Mutations in a minibinder against a Clostridiaceae SUKH-3 domain-containing protein

Target sequence: MNIPNKVIECLTKSGWYSSRNIDISNYEEAYKSEGYKISETIIEFLKKFGGLDIIIPAFRRPECTDKVYIDPIRAINGIYRGNVLEYEERVGKSVVVIGETQNEQLVLIMDENGEVYAAFDNYLAKLGNNIYEALDTFCESKQPIEM

Starting binder: SDEELDEAINELRKIARIFIKILFKKGGEEDLIEAVRMAIDVLRAKPKNRKEAREKLAEAVTFFEEVVEKYGDDPEVRDDFAEIRELIRAIRRR

Predicted complex (target, then binder):
């Protein structure tokens, strides 16, 4: 996988490393309790990224910063389950909430294949095919694909 | 009435969606970020707390008017703000 240098820099400064592998049993319990389905792809993602506060350039404002936090328990508490079910219908796949970004205003969701979306109420847009592409969308100020 | 509040909240949803698009066009000016936050606060109000939702909506609309006045003539987002202006008028008529 060819990860952009900007993304690697942001991740490394935020405590990420390629062999990271945390215990996610509390995330799995929280998802099960709320009726989410998690795929092996999502499990492997959370083992690598769970608990991180990833500092990125603010979108189109590189002199400022924004934060992507990856914390399923926090994200679950910040959204109605009914909104997430609506996102599943529009995506056409099972999804879970994984975190927030843009000053904690956009919820990040991930589908069963690891594709990442930003959501807020009835707004839904695809950020990338994986977390690295999603972070690059913010780092390089790319336009998301509104759904 | 509760029906008028529901319609105003639907107009707010449209305003919020447009502000998110503006953020992706212009980036994160503090006023624009705050506008989205205020919309989120109204939309996250529980259905049983209708008085709180009305109060937050009134505050948000007042702030949206300030943002529209400040940024509304920027050619990149002028049409977006014109749409927001019409939605604000619809909310204020209720």
């Amino acid at each position: 996988m060819n990860i952009p240098n900007k993304v690697i820099e942001c991740l490394t400064k935020s405590g990420w490393y390629s062999s990271r592998n945390i215990d996610i049993s509390n995330y799995e319990e929280a998802y099960k309790s709320e009726g989410y389905k998690i795929s092996e792809t999502i499990i492997e993602f959370l083992k690598k990224f769970g608990g991180l506060d990833i500092i990125i350039p603010a979108f189109r404002r590189p002199e400022c910063t924004d934060k992507v936090y990856i914390d399923p328990i926090r994200a679950i508490n910040g959204i109605y389950r009914g909104n997430v079910l609506e996102y599943e219908e529009r995506v056409g796949k099972s999804v879970v909430v994984i975190g927030e970004t843009q000053n904690e205003q956009l919820v990040l969701i991930m589908d069963e294949n690891g594709e990442v979306y930003a959501a807020f109420d009835n707004y839904l847009a695809k950020l990338g095919n994986n977390i690295y592409e999603a972070l690059d969308t913010f780092c390089e100020s790319k336009q998301p694909i509104e759904m | 009435s509760d029906e008028e509040l529901d319609e105003a909240i639907n107009e707010l949803r449209k305003i919020a969606r447009i502000f998110i698009k503006i953020l992706f066009k212009k980036g994160g000016e503090e006023d624009l970020i705050e506008a989205v936050r205020m919309a989120i606060d109204v939309l996250r109000a529980k259905p049983k707390n209708r008085k709180e939702a009305r109060e937050k909506l009134a505050e948000a609309v007042t702030f949206f008017e300030e943002v529209v006045e400040k940024y509304g003539d920027d050619p990149e987002v002028r049409d977006d703000f014109a749409e927001i202006r019409e939605l604000i008028r619809a909310i204020r008529r209720r």

Every structure here is computed, as is every verdict on binding; nothing has been measured.

1. Changing the binder's Ile40 to Val, Leu43 to Lys, Arg44 to Gln and Glu76 to Arg is predicted to be harmful. In the starting design, our first template, Ile40 and Leu43 of helix 2 cover the target's Phe120, Arg44 pairs with target Glu100, and loop residue Glu76 grazes target Arg60. The mutant has no reliable pose, but lost packing and charge pairing are plausible causes.

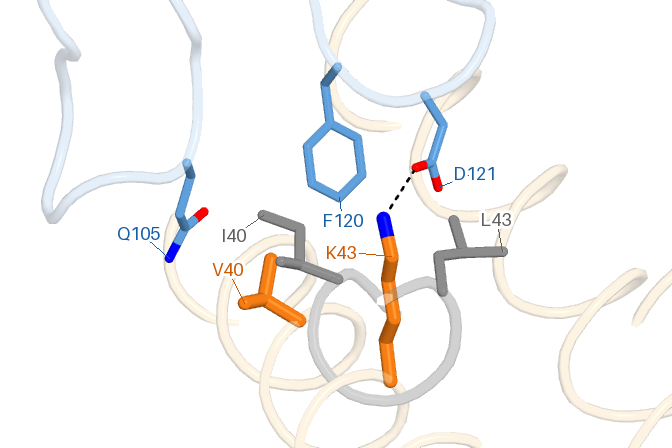
Ile40 to Val and Leu43 to Lys, old side chains gray and new ones orange, with target Gln105, Phe120 and Asp121 in blue. These views use one predicted model apiece and draw its polar contacts as dashes; the description keeps to bonds found in a majority of the models.

2. With Ala16 to Ile and Ile20 to Gln, both in helix 1, the binder ranks lower and cannot be placed with confidence. Ala16 sits against the target's Phe120, and Ile20 against its Leu106, Phe120 and Tyr123. Isoleucine may crowd the first site, while glutamine's amide is a poor match for the hydrophobic second.

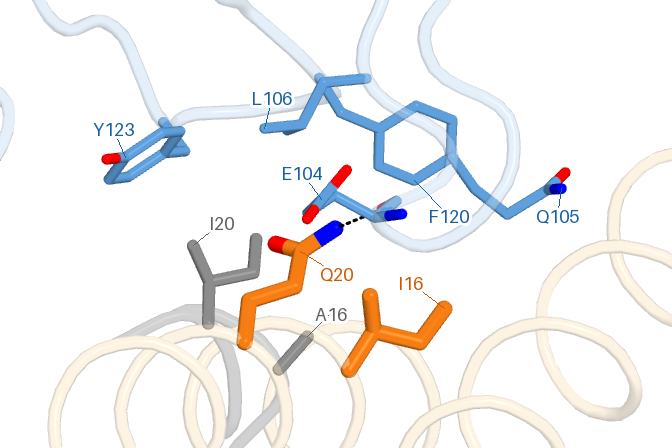
Ile20 to Gln and Ala16 to Ile near target Leu106, Phe120 and Tyr123.

3. Arg13 to Phe with Arg44 to Gln is predicted to bind more weakly. Arg13, in helix 1, forms a salt bridge with the target's Asp121, and Arg44 another with its Glu100. No dependable pose emerges, but neither replacement can offer these carboxylates a positive charge.

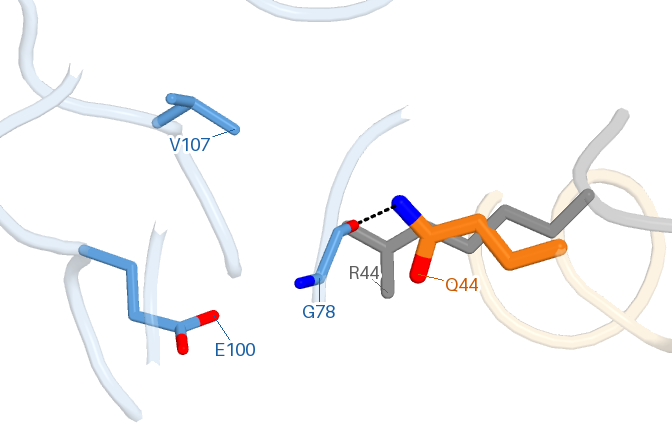
Arg44 to Gln near target Gly78, Glu100 and Val107.

4. Phe24 to Ile and Lys46 to Tyr make binding less likely, by the model. Phe24, in helix 1, nestles among the target's Phe59, Leu106, Tyr123 and Pro144, while Lys46 of helix 2 rests on target Tyr80. The mutant's placement is uncertain; a short, branched isoleucine may not fill the space a ring does.

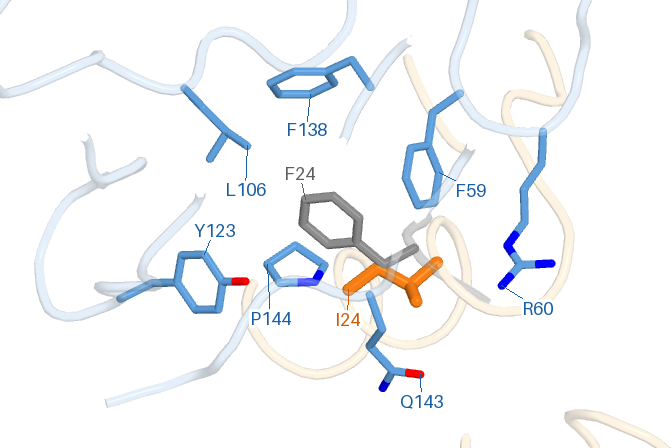
Phe24 to Ile among target Phe59, Leu106, Tyr123 and Pro144.

5. Ala16 to Asp plus Phe24 to Arg ranks lower, again without a trustworthy pose. Both mutations put charge where the template presents hydrocarbon, against the target's Phe120 and in the pocket by its Leu106. Stripping water from those charges would probably be costly.

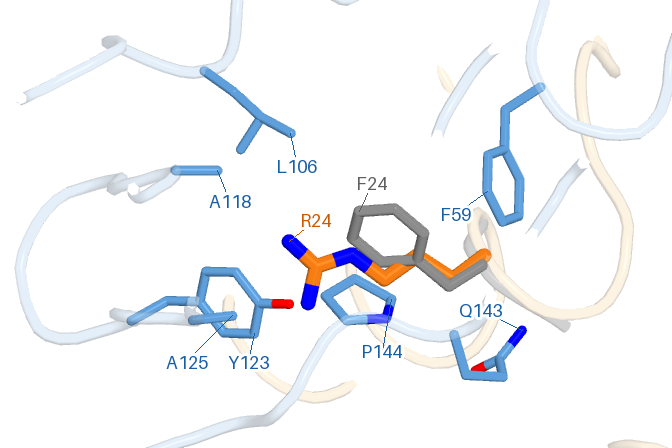
Phe24 to Arg, laid onto the template's pose, near target Phe59, Leu106 and Tyr123.

6. Arg13 to Tyr, Ile20 to His, Leu23 to Ser and Gly28 to Tyr are together predicted to be harmful. Tyr13 cannot keep the salt bridge to target Asp121, and His20 brings polarity toward target Leu106. Leu23 in helix 1 and Gly28 in the following loop only brush the target's Phe59 and nearby residues. With no convincing pose, the blame cannot be divided.

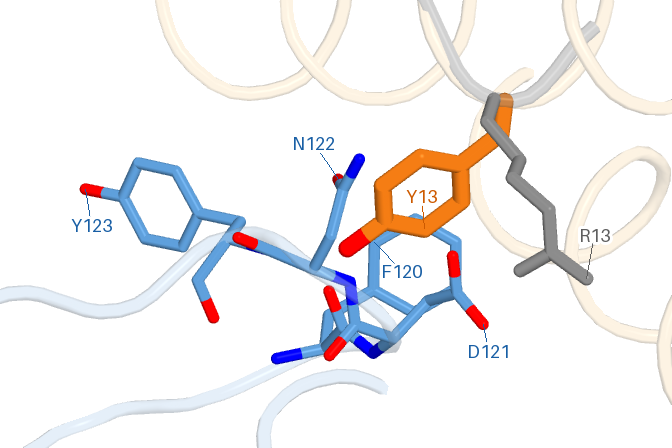
Arg13 to Tyr, laid onto the template's pose, near target Phe120, Asp121 and Tyr123.

7. Ile20 to Val with Lys26 to Ile is predicted to bind far more tightly, and becomes the template. Val20 keeps the target's Leu106 and Phe120 but lets go of its Tyr123. Position 26, in helix 1, only skims target Arg60 before and after. Removing lysine may ease repulsion there, and binder Arg17 also leaves the like charge of target Arg90. Still, the contacts hardly explain so large a gain.

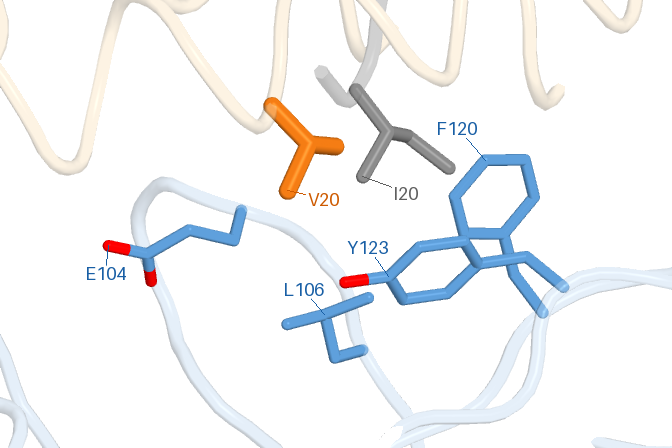
Ile20 to Val near target Leu106, Phe120 and Tyr123.

8. Returning Ile26 to Lys while changing Glu29 to Ser ranks far lower. Loop residue Glu29 packs and pairs with the target's Arg61, which serine scarcely reaches. The pose shifts, and binder Arg17 again approaches target Arg90. Both mutations make the binder more positive beside target Arg60 and Arg61, which may matter, though their effects cannot be separated.

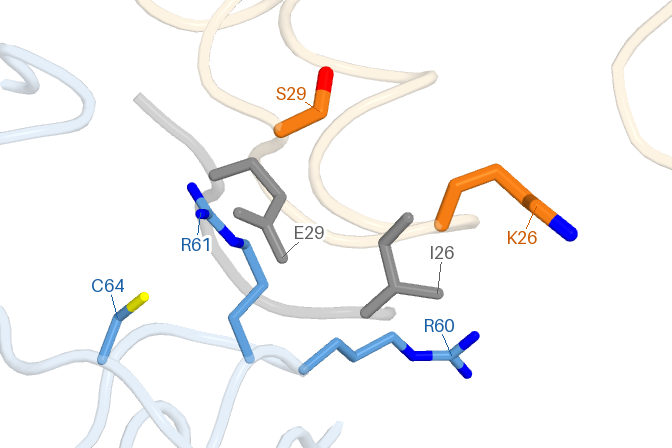
Glu29 to Ser and Ile26 to Lys near target Arg60 and Arg61.

9. Arg37 to Asn and Arg44 to Leu, both in helix 2, leave the binder much less likely to bind, by the model. Asn37 keeps the packing against target Gln105 and adds a hydrogen bond. Leu44 loses a backbone hydrogen bond with target Tyr80 and merely grazes target Gly78. Since every mutant lacking Arg44 has suffered, its loss is the likelier cause, though it is never tested alone.

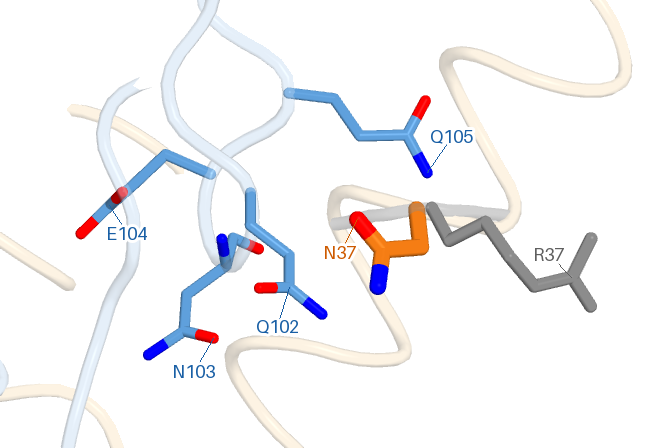
Arg37 to Asn near target Asn103, Glu104 and Gln105.

10. Arg17 to Gly, Leu23 to Phe, Glu29 to Asn and Asp74 to Thr are predicted to be very harmful in combination. Gly17 gives up packing on target Tyr123 and a salt bridge to target Glu146, and may loosen helix 1. Phe23 trades the target's Glu104 for its Phe59 and Gln102, Asn29 loses the pairing with target Arg61, and loop position 74 has no lasting contact either way. The pose also moves.

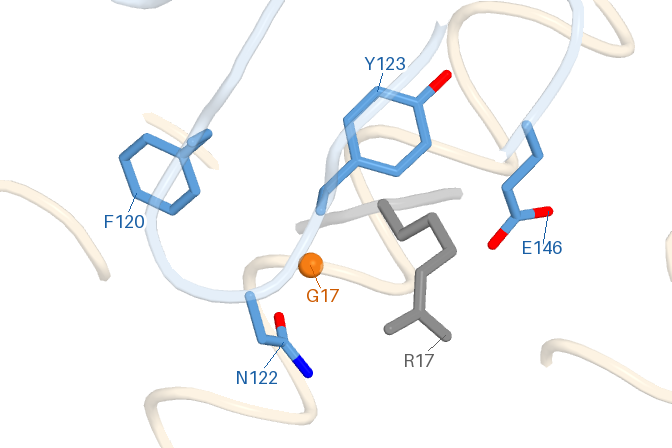
Arg17 to Gly near target Phe120, Tyr123 and Glu146.

11. The mutant with Lys21 to Arg and Glu30 to Pro ranks far higher and takes over as the template. Lys21, in helix 1, only brushes the target's Gln143. Arg21 makes a backbone hydrogen bond with it and takes over the salt bridge to target Glu146 from binder Arg17, probably helped by its longer reach. Pro30 has no steady contact but could stabilize the start of helix 2, so the credit may be shared.

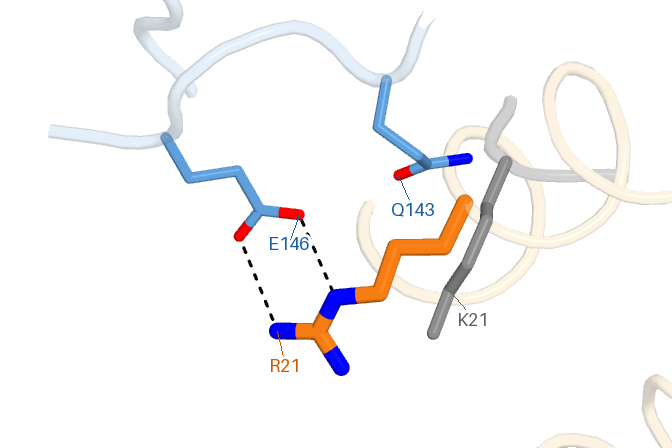
Lys21 to Arg near target Gln143 and Glu146.

12. Weaker binding is predicted for Lys25 to Leu with Ile40 to Met. Position 25, in helix 1, stays at the fringe of the target's Arg60 and Gln143, and Met40 covers target Gln105 and Phe120 as isoleucine does. These contacts explain little, although elsewhere binder Leu23 and Phe24 both slip off target Phe59.

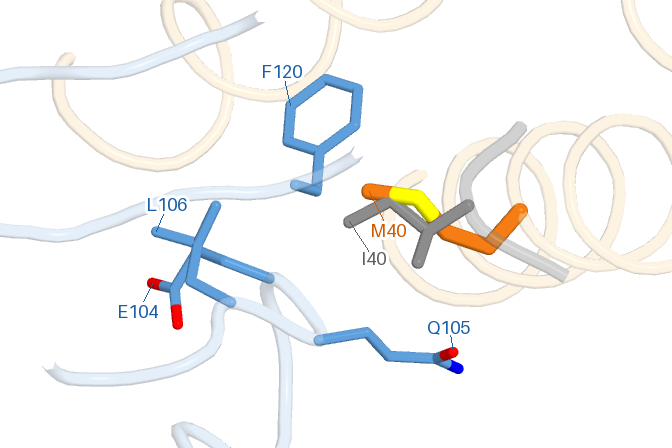
Ile40 to Met near target Gln105 and Phe120.

13. Arg17 to Ile with Glu29 to Pro is predicted to be harmful. Ile17 keeps the target's Tyr123 but swaps its Glu146 for its Phe120, while Pro29 lies against target Arg61 without a salt bridge. Binder Arg21 also loses its hydrogen bond with target Gln143. Position 17 may need arginine's length and charge, though proline could equally be straining the loop.

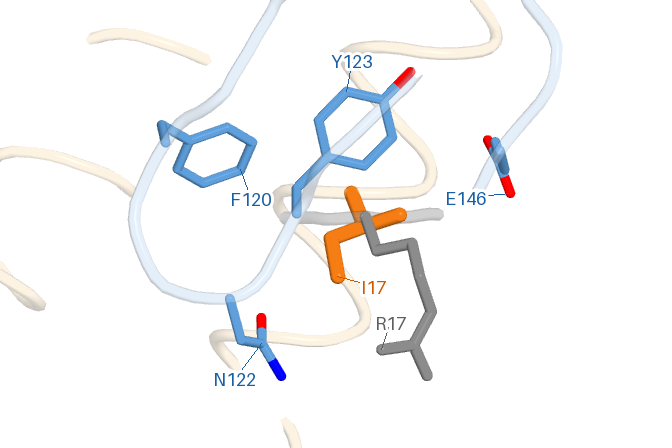
Arg17 to Ile near target Phe120, Tyr123 and Glu146.

14. Gly28 to Leu, Val36 to Leu, Ile40 to Arg and Pro47 to Asp give a mutant predicted to bind more tightly, which is now the template. Where glycine makes only glancing contact, Leu28 packs against the target's Ala58, Asp66, Asn103 and Glu104, and its main chain bonds to that of target Phe59. In helix 2, Leu36 exchanges target Glu104 for Phe120, Arg40 retains isoleucine's packing and adds a hydrogen bond to target Gln105, and Asp47 just reaches target Tyr80. Leu28 adds the most contact, but the gain belongs to the set.

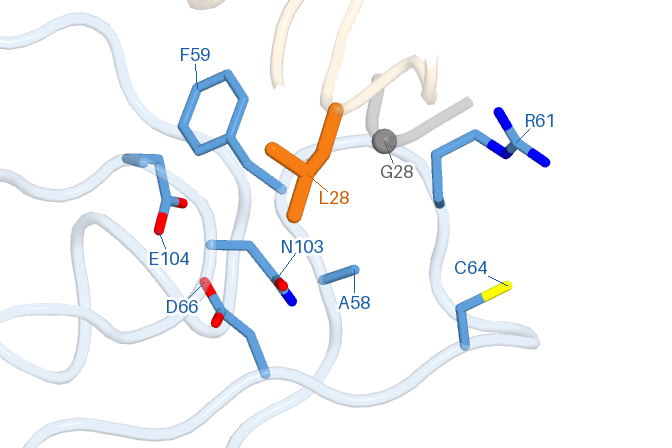
Gly28 to Leu among target Ala58, Phe59, Asp66, Asn103 and Glu104.

15. Ala8 to Ser and Ile33 to Val are predicted to be harmless, leaving the template as it is. Position 8, in helix 1, has no persistent target contact. Val33, in helix 2, still rests on the target's Asn103 and gains a backbone hydrogen bond with its Gln105, so the smaller side chain seems sufficient.

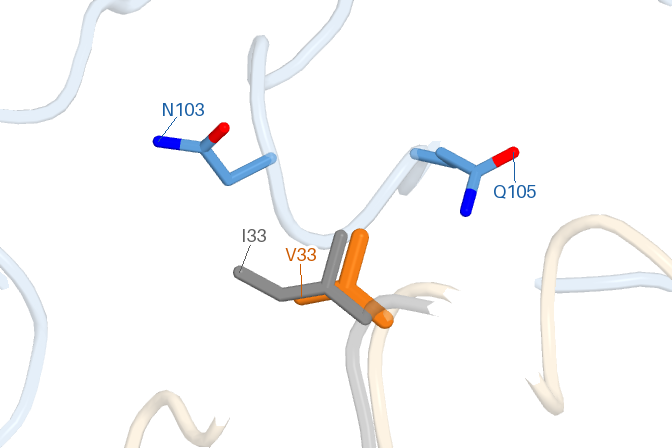
Ile33 to Val near target Asn103 and Gln105.

16. Glu29 to Gln with Ile33 to Val ranks about level with the template, which is kept. Val33 behaves as before, while Gln29 gives up the salt bridge to target Arg61. That bridge therefore looks dispensable here, a caution against blaming it for the earlier setbacks involving position 29.

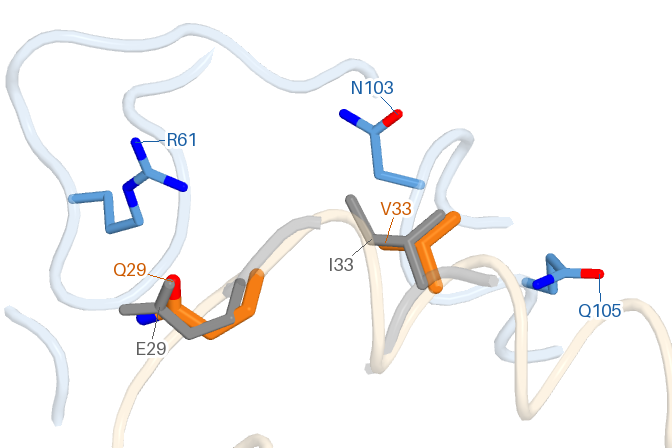
Ile33 to Val and Glu29 to Gln near target Arg61, Asn103 and Gln105.

17. By the model, Gly27 to Asp with Ile33 to Tyr is less likely to bind. Loop residue Asp27 gains a salt bridge to target Arg61, and Tyr33 keeps the contact with target Asn103. However, binder Leu28 loses the target's Ala58 and Asp66 and its main-chain bond to target Phe59. Losing glycine's flexibility or adding tyrosine's bulk may unseat the loop.

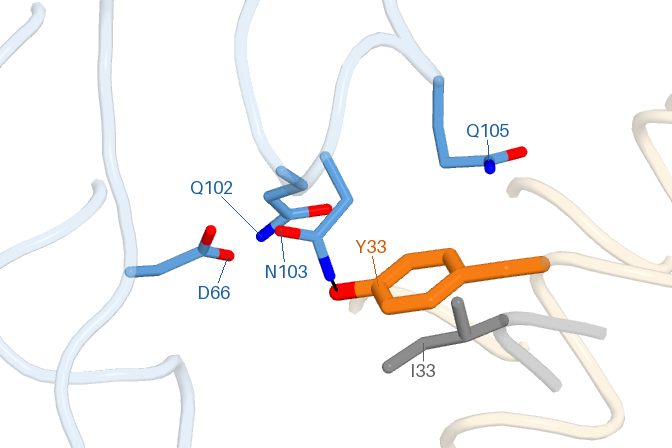
Ile33 to Tyr near target Asp66, Asn103 and Gln105.

The best design is mutant 14, which also carries the mutations of mutants 7 and 11. It has a confidently modelled interface and ranks far above the start.

Final binder: SDEELDEAINELRKIARIFVRILFKIGLEPDLIEALRMARDVLRAKDKNRKEAREKLAEAVTFFEEVVEKYGDDPEVRDDFAEIRELIRAIRRR

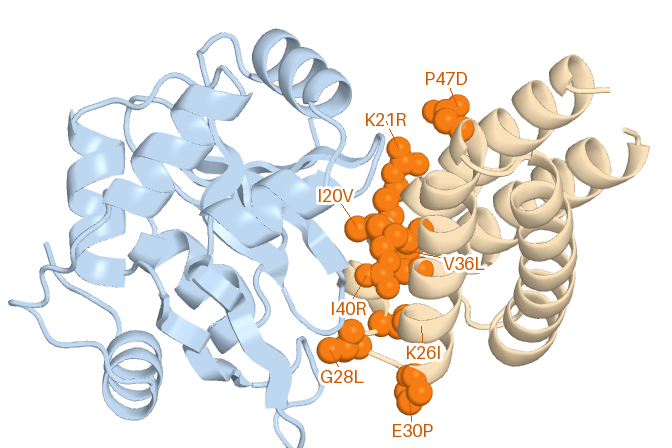
The final complex, target pale blue and binder pale orange, with side chains that differ from the start as orange spheres.

The predictions favor a binder that covers the target's Phe120 and Tyr123 with compact nonpolar side chains, Ala16, Val20 and Leu36, and sets the ring of Phe24 among target Phe59, Leu106, Tyr123, Phe138 and Pro144. Leucine at binder position 28 extends the packing to target Ala58 and Asn103, and isoleucine or valine serves at 33. Around this core, arginine is favored at 13 for target Asp121, at 17 and 21 for target Glu146, and at 40 for target Gln105. Arg44 seems worth keeping too, although it shows no clear contact in the final model.

The predictions argue against polar or charged residues at binder positions 16, 20 and 24, bulk at 16, added positive charge beside target Arg60 and Arg61, and changes that dislodge Leu28. Because the mutations came in groups, these preferences are inferences about individual positions.